# A nanobody against a Caulobacter copper-binding protein

A glutamine in a surface loop is the landmark of this site. It belongs to a copper-binding protein from an unclassified Caulobacter, and five side chains of the starting nanobody gather around it.

Target, possibly one domain of the protein: MRAPLPFAALAAFLALSPPAVSAQAQGGEWSSAQTIEIQLSNYKFEPNTITMRRGQPYRLHLVSTGDHSFSSPKFFAAAQIAPQDAAMVTGGKIEVDKGAPRDVLLIPQQVGTYEFHCTHFMHAPMGMSGHITVQ

Starting nanobody: DVQLVESGGGLVQAGGSLGLSCAASGTISIPVLAGWYRQAPGKQREMVATSTEDGYALYADSAKGRFTISRDNAKNTVYLQMNSLKPEDTAVYYCNYRMFDSSDNLRDYWGQGTQVTVSS

Co-folded model of the target and the binder:
């Protein structure tokens, strides 16, 4: 005697079960990340205009010639950040010290245009800012 | 303060289905992301599915094609329909709301969890 399954209309999804490719696909979701390099220097980000596609994985590679930060709280809020990198993004911000590159794996989830800036004293007023467009 | 309560967990045979729901109590802002995470014994909590306010969903590879997330923003509720369940899906499932508080600080709010057990 079998108990009826709730919402029997969903039983059709059983025939569409994903194939057994899980080992490499599960371990590989970050391996397809596209690298975006941003150089932080002299009160600027290069590039300062970035485009990403929603749902695609990226490796944000930050390299700095001084002590700077990459702050974009609304962008990071609407992104899945790889668990191994989550601690690097504190308060929606990444500190990037001279000679200490940072990598953050992420998947942006919400279309929009997101401002980023350096939070160090006077850097943003002097023009150290940019935008990420997620489309 | 925001409290999240999960429901819908339980014991199910492999191949079966369960629907989870998570209701937020109190007055909250609309979350930037709402979603489901799970933690099996001896493992770290992992993302299962997350949804934007307008319903764009991101799924872990292990959930794609079997699980569906949805939101009812008017009821402050997020749902996870789980089909074709496997013993590997056995875990405590937690809902998560991610939003800015009134001071513009990013906050993650978590439920207390609901057990899902899939027998072979």
């Amino acid at each position: 005697m079998r108990a009826p399954l709730p919402f029997a209309a969903l039983a059709a999804f059983l025939a569409l079960s994903p194939p057994a490719v899980s080992a490499q696909a599960q371990g590989g979701e970050w391996s397809s990340a596209q690298t975006i390099e941003i150089q932080l220097s002299n009160y600027k980000f290069e590039p300062n205009t970035i485009t990403m596609r929603r749902g695609q994985p990226y490796r944000l590679h930050l390299v700095s010639t001084g002590d700077h930060s990459f702050s974009s709280p609304k962008f990071f809020a609407a992104a899945q950040i790889a668990p191994q990198d989550a601690a690097m993004v504190t308060g929606g911000k990444i500190e990037v010290d001279k000679g200490a590159p940072r990598d953050v794996l992420l998947i942006p989830q919400q279309v929009g245009t997101y401002e980023f800036h350096c939070t160090h004293f006077m850097h943003a007023p002097m023009g150290m800012s940019g935008h990420i467009t997620v489309q | 303060d925001v409290q999240l309560v999960e429901s819908g967990g339980g014991l199910v045979q492999a191949g079966g289905s369960l629907g989870l729901s998570c209701a937020a109590s109190g007055t909250i802002s609309i979350p930037v992301l709402a979603g489901w995470y799970r933690q099996a014994p001896g493992k770290q909590r992992e993302m299962v599915a997350t949804s934007t306010e307008d319903g764009y969903a991101l799924y872990a590879d292990s959930a794609k094609g079997r699980f569906t997330i949805s939101r009812d923003n008017a009821k402050n509720t997020v749902y996870l329909q789980m089909n074709s369940l496997k013993p590997e899906d056995t875990a405590v499932y937690y809902c998560n709301y991610r939003m800015f508080d009134s001071s513009d600080n990013l906050r993650d709010y978590w439920g207390q969890g609901t057990q899902v057990t899939v027998s072979s």

Residues are numbered sequentially along each chain, without an antibody scheme. Every structure and binding effect described here comes from computation rather than experiment.

The glutamine is the target's Q109. It accepts or donates a hydrogen bond with the binder's T50 and lies against the binder's L33, T52, Y56 and L58. Nearby, CDR3 rests on a target helix that includes P73, K74 and A77. Each mutant is compared with the working design, the best one up to that point.

## CDR2 and the loop at R54

The first mutant combines L33→V, S51→D and Y56→G, and the modelled interaction gets much weaker. In the starting binder, L33 contacts the target's A78 and Q109, S51 grazes Q109, and Y56 lies against R54 and Q109. The mutant cannot be placed reliably on the target. Losing a ring, shortening a leucine and adding a charge could each contribute.

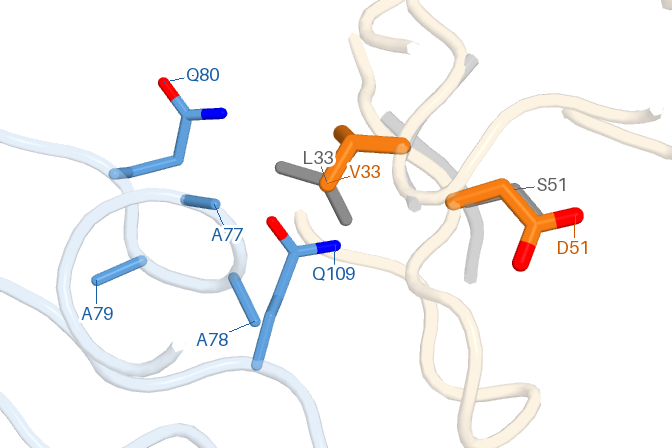
L33→V and S51→D laid onto the earlier pose near A78, Q80 and Q109, with old side chains gray, new ones orange and target residues blue. These views use one predicted model apiece and draw its polar contacts as dashes; some don't hold up in repeat predictions, and the text doesn't count them.

Y56→F alone is predicted to be beneficial. The ring keeps its contacts with the target's R54 and Q109 and, as the pose shifts, also reaches G55. Only a hydroxyl is removed, so the ring may simply settle closer to the loop, where glycine leaves the backbone exposed. This mutant becomes the working design.

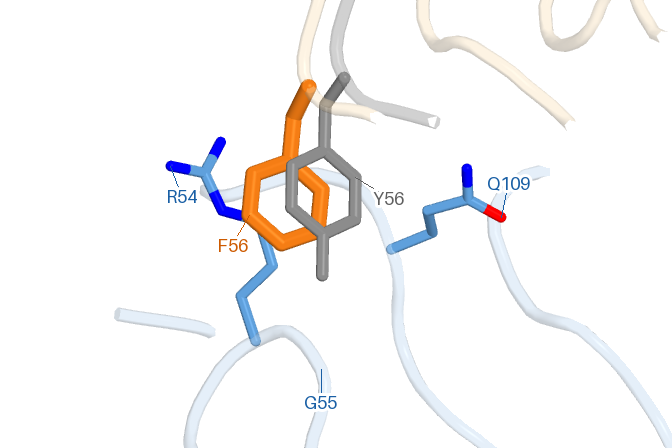
Y56→F beside the target's R54, G55 and Q109.

With T50→Q and F56→E, the design is far inferior by the score. The binder's T50 had been hydrogen bonding to the target's Q80 and Q109, while F56 covered R54, G55 and Q109. No dependable pose remains. Glutamate might seem a natural partner for arginine, but it lacks a ring's broad face, and glutamine may be too long for the threonine's place.

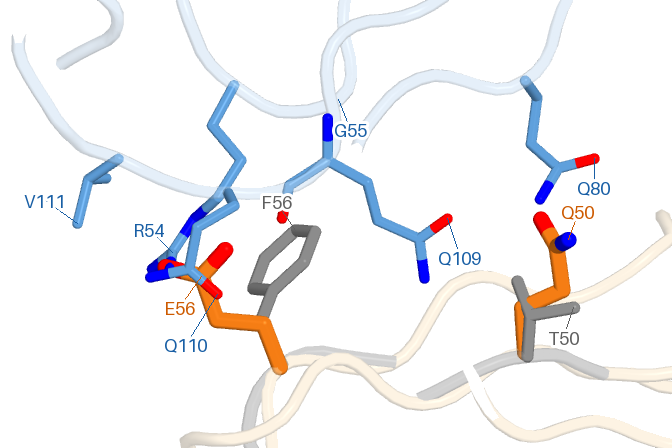
F56→E and T50→Q laid onto the earlier pose near the target's R54, G55, Q80 and Q109.

The binder substitution D54→W is predicted to be strongly deleterious. The aspartate only brushes the target's R54, so direct contact hardly explains why the mutant has no convincing pose. The acid may complement the arginine's charge from a distance, or tryptophan may disturb the CDR2 turn.

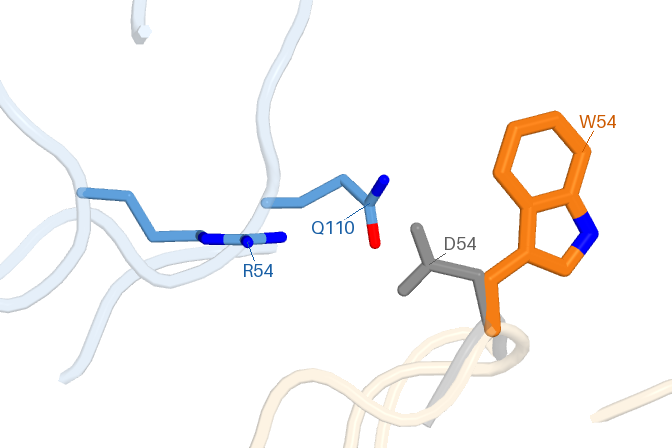
D54→W laid onto the earlier pose beside the target's R54 and Q110.

## The glutamine pair and the helix

When T50→I, L58→Y and F100→E come together, the modelled interaction weakens sharply. The binding mode becomes uncertain, and three regions are affected. Isoleucine lacks the hydroxyl of T50, tyrosine enlarges a leucine that sits against the target's Q80, I107 and Q109, and glutamate replaces a ring resting on K74 and A77. Their effects cannot be separated.

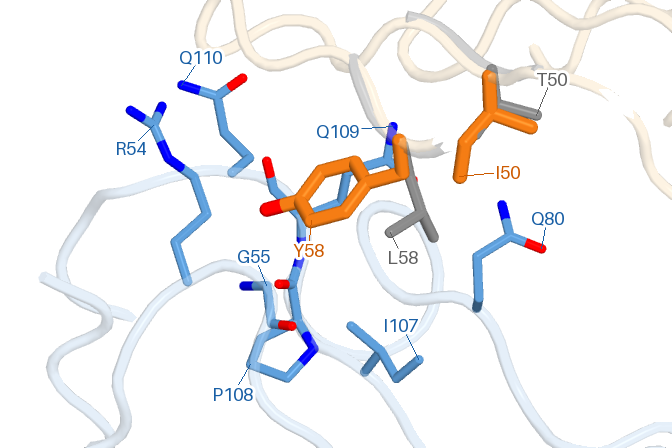
L58→Y and T50→I laid onto the earlier pose near the target's Q80, I107 and Q109.

A57→T with F100→S is also much inferior by the score. This mutant docks, in a shifted position. The binder's residue 57 loses its faint contact with Q109, and S100 scarcely reaches the target's K74 and A77, which phenylalanine had covered. The binder's L106 gains contact with F76, but its R98 loses a hydrogen bond to the backbone of A77. A looser hold on the helix is a plausible cause, although A57→T may share in it.

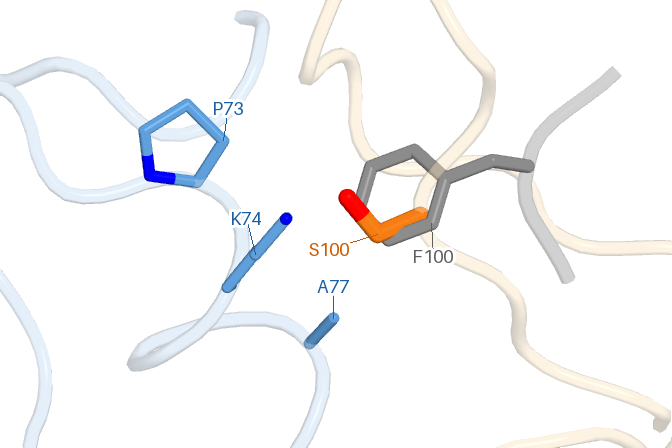
F100→S facing the target's P73, K74 and A77.

On its own, T50→A makes the modelled interaction far weaker. Threonine bonds to the target's Q80 and Q109, with a further backbone hydrogen bond to Q109, whereas the alanine mutant finds no reliable pose. Alanine has no polar side chain to offer these amides. Together with the glutamine and isoleucine mutants, this suggests that the position needs both a hydroxyl and a short reach.

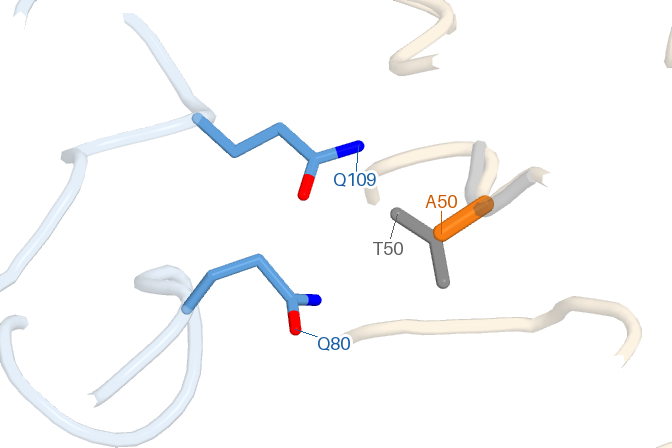
T50→A laid onto the earlier pose beside the target's Q80 and Q109.

## The side chains surrounding Q109

The combination T52→F, F56→G and A57→V is predicted to be highly deleterious. Beforehand, the binder's T52 contacts the target's Q109 and Q110, F56 covers the R54 loop, and A57 is peripheral. Afterwards the complex is poorly defined. A new ring at 52 evidently does not rescue a mutant lacking one at 56, and it may add crowding of its own.

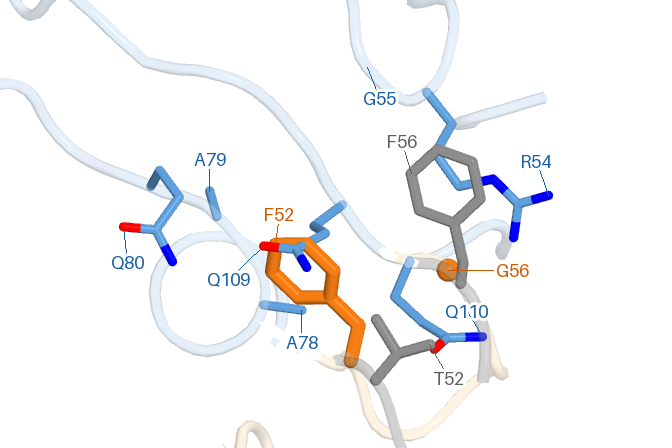
T52→F and F56→G laid onto the earlier pose near the target's R54, G55, Q109 and Q110.

L33→I, T52→K and L58→K together fall far below the working design by the score. All three original side chains touch the target's Q109, and the mutant yields no trustworthy pose. Two long, charged lysines may be hard to accommodate near I107 and the positive R54, while isoleucine moves the branch at 33 closer to the backbone.

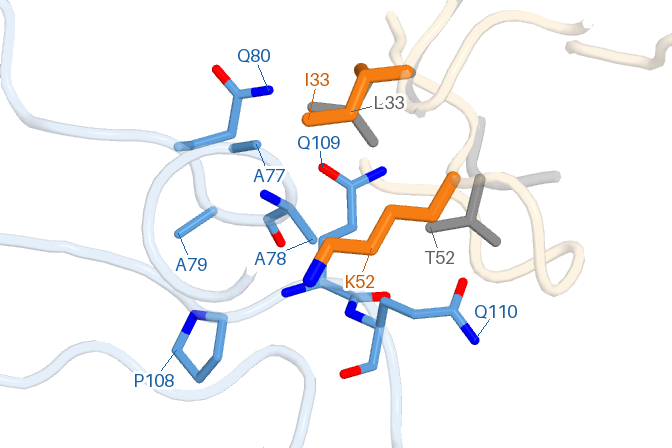
L33→I and T52→K laid onto the earlier pose near the target's A78, Q109 and Q110.

For A57→V with L58→P, the modelled interaction again becomes much weaker. The binder's A57 contributes little contact, but L58 spans the target's Q80, I107 and Q109, and the mutant's placement is uncertain. Proline shortens that reach and removes a backbone NH, which could distort the strand leaving CDR2.

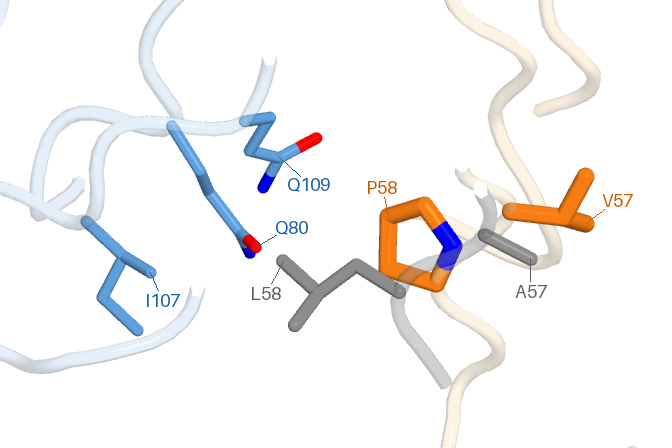
L58→P and A57→V with the target's Q80, I107 and Q109.

The mutant carrying T52→A, F56→Y and L106→Y is superior by the score. In an adjusted pose, the binder's A52 keeps contact with Q109 and gives up Q110. The restored Y56 lies against R54 and Q109 and makes a backbone hydrogen bond to Q109. Y106 covers the target's F76 as well as A77, where leucine reached only A77.

A smaller residue 52 may let CDR2 settle while the larger residue 106 extends the helix contact. No substitution can take sole credit, and tyrosine at 56 was earlier inferior to phenylalanine. All three pass into the working design.

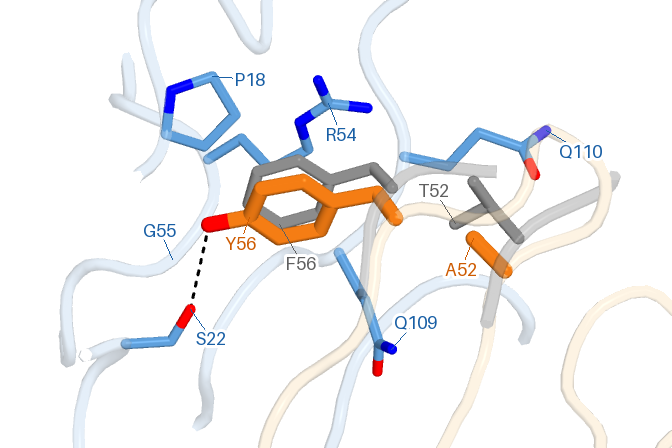
F56→Y and T52→A near the target's R54, G55, Q109 and Q110.

Pairing L58→W with Y106→F is predicted to be severely deleterious. The binder's L58 had fitted against Q80, I107 and Q109, and Y106 against F76 and A77, but no credible pose emerges for the mutant. Phenylalanine preserves the ring at 106, so the bulk of tryptophan is the likelier cause, though it is not tested alone.

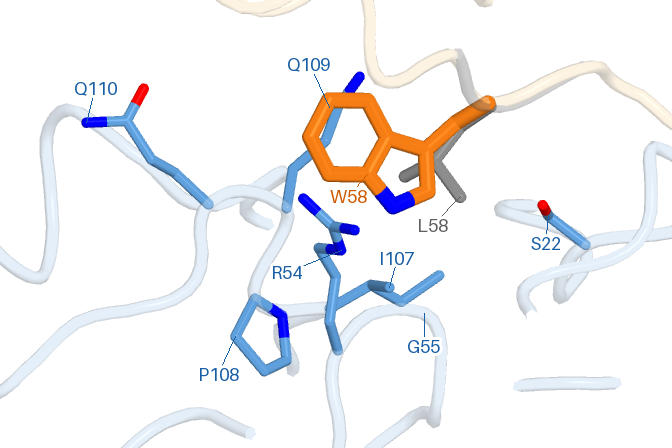
L58→W laid onto the earlier pose near the target's R54, I107 and Q109.

## CDR3 and CDR1 along the helix

With F100→L and N105→L, the modelled interaction gets stronger. The binder's F100 had contacted P73, K74 and A77, whereas L100 only skims A77. Meanwhile L105 lies against the target's P73 and G91, where asparagine merely grazed G91. The pose shifts, and the binder's D104 forms a salt bridge with K74.

CDR3 appears to redistribute its hold, with leucine suiting the nonpolar proline ring and an acid taking over the lysine. A ring at 100 is therefore dispensable in this setting. Both substitutions enter the working design.

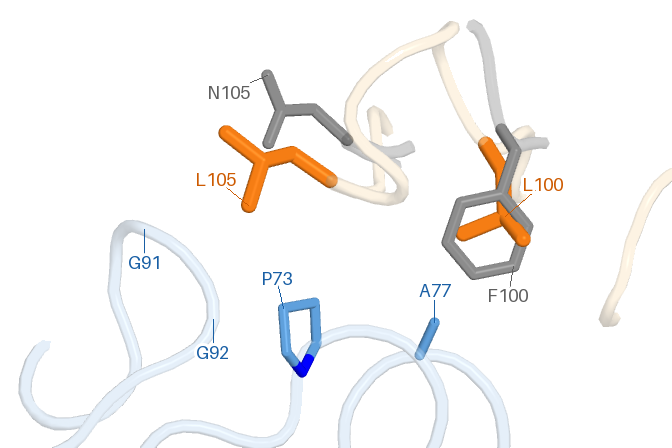
F100→L and N105→L near the target's P73, A77 and G91, with the old binder laid onto the new pose.

L33→W together with Y56→I is markedly inferior by the score. The binder's L33 had touched Q109, and Y56 had covered R54, G55 and Q109 while bonding to Q109 through the backbone. The mutant has no well-defined pose. Tryptophan may overfill its place, and isoleucine cannot supply a flat aromatic face.

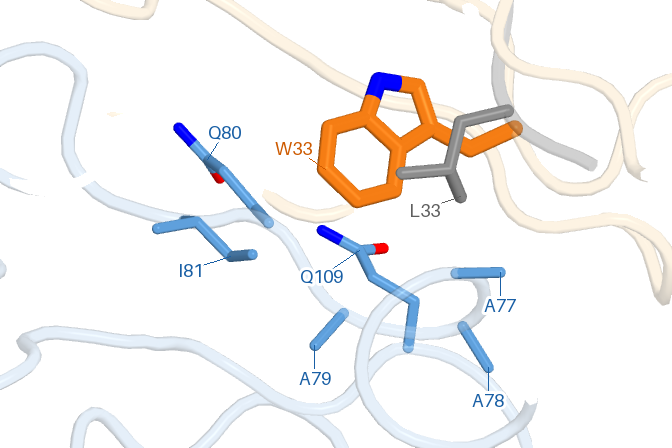
L33→W beside the target's A78, Q80 and Q109.

By itself, L33→V is predicted to be strongly deleterious. Valine retains the contact with Q109 and adds A78, and as the pose shifts the binder's V32 reaches A77 and L100 reaches P73 and K74. However, the binder's T50 loses its hydrogen bond and packing with Q80, and L105 leaves P73. Leucine may act as a spacer that keeps these partners aligned, and the new contacts seem not to compensate.

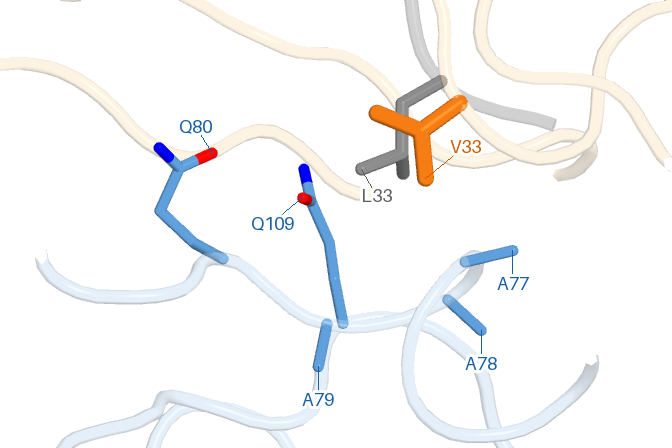
L33→V beside the target's A77, A78, Q80 and Q109.

## The assembled interface

The best design carries T52→A, F100→L, N105→L and L106→Y, with tyrosine back at 56. It is far superior to the start by the score, and its interface is predicted with confidence.

Final nanobody: DVQLVESGGGLVQAGGSLGLSCAASGTISIPVLAGWYRQAPGKQREMVATSAEDGYALYADSAKGRFTISRDNAKNTVYLQMNSLKPEDTAVYYCNYRMLDSSDLYRDYWGQGTQVTVSS

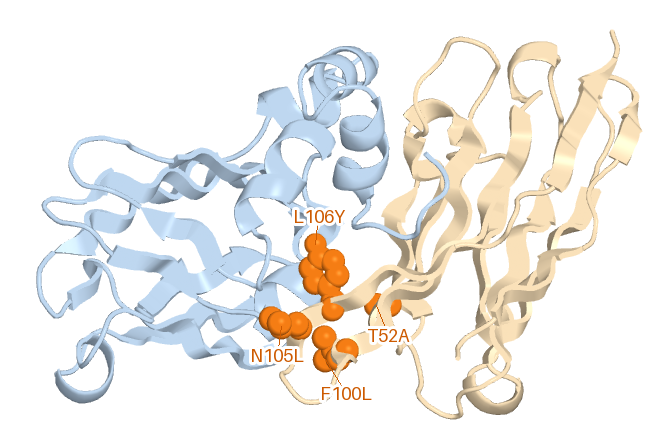
The final complex, with the target pale blue, the binder pale orange and side chains that differ from the start as orange spheres.

The predictions favor a binder that encloses the target's Q109 and hydrogen bonds to Q80. Threonine at binder position 50 bonds to both, supported by Y37 at Q80. Around it, the preferred side chains are leucines at 33 and 58, a small residue at 52, and phenylalanine or tyrosine at 56. The binder's D54 supplies an acid, which ends up in a salt bridge with the target's R54.

Along the target's helix, the favored arrangement has the binder's R98 bonding to the backbone of A77 and A79, an acid at 104 facing K74, leucine at 105 against P73 and G91, and tyrosine at 106 over F76 and A77. Position 100 can be leucine when 105 is too.

The clearest things to avoid, each computed to be costly alone, are alanine at 50, tryptophan at 54 and valine at 33. Removing the ring at 56, placing bulky or charged residues at 52 or 58, and putting proline at 58 also look unfavorable, although that evidence comes only from combined substitutions.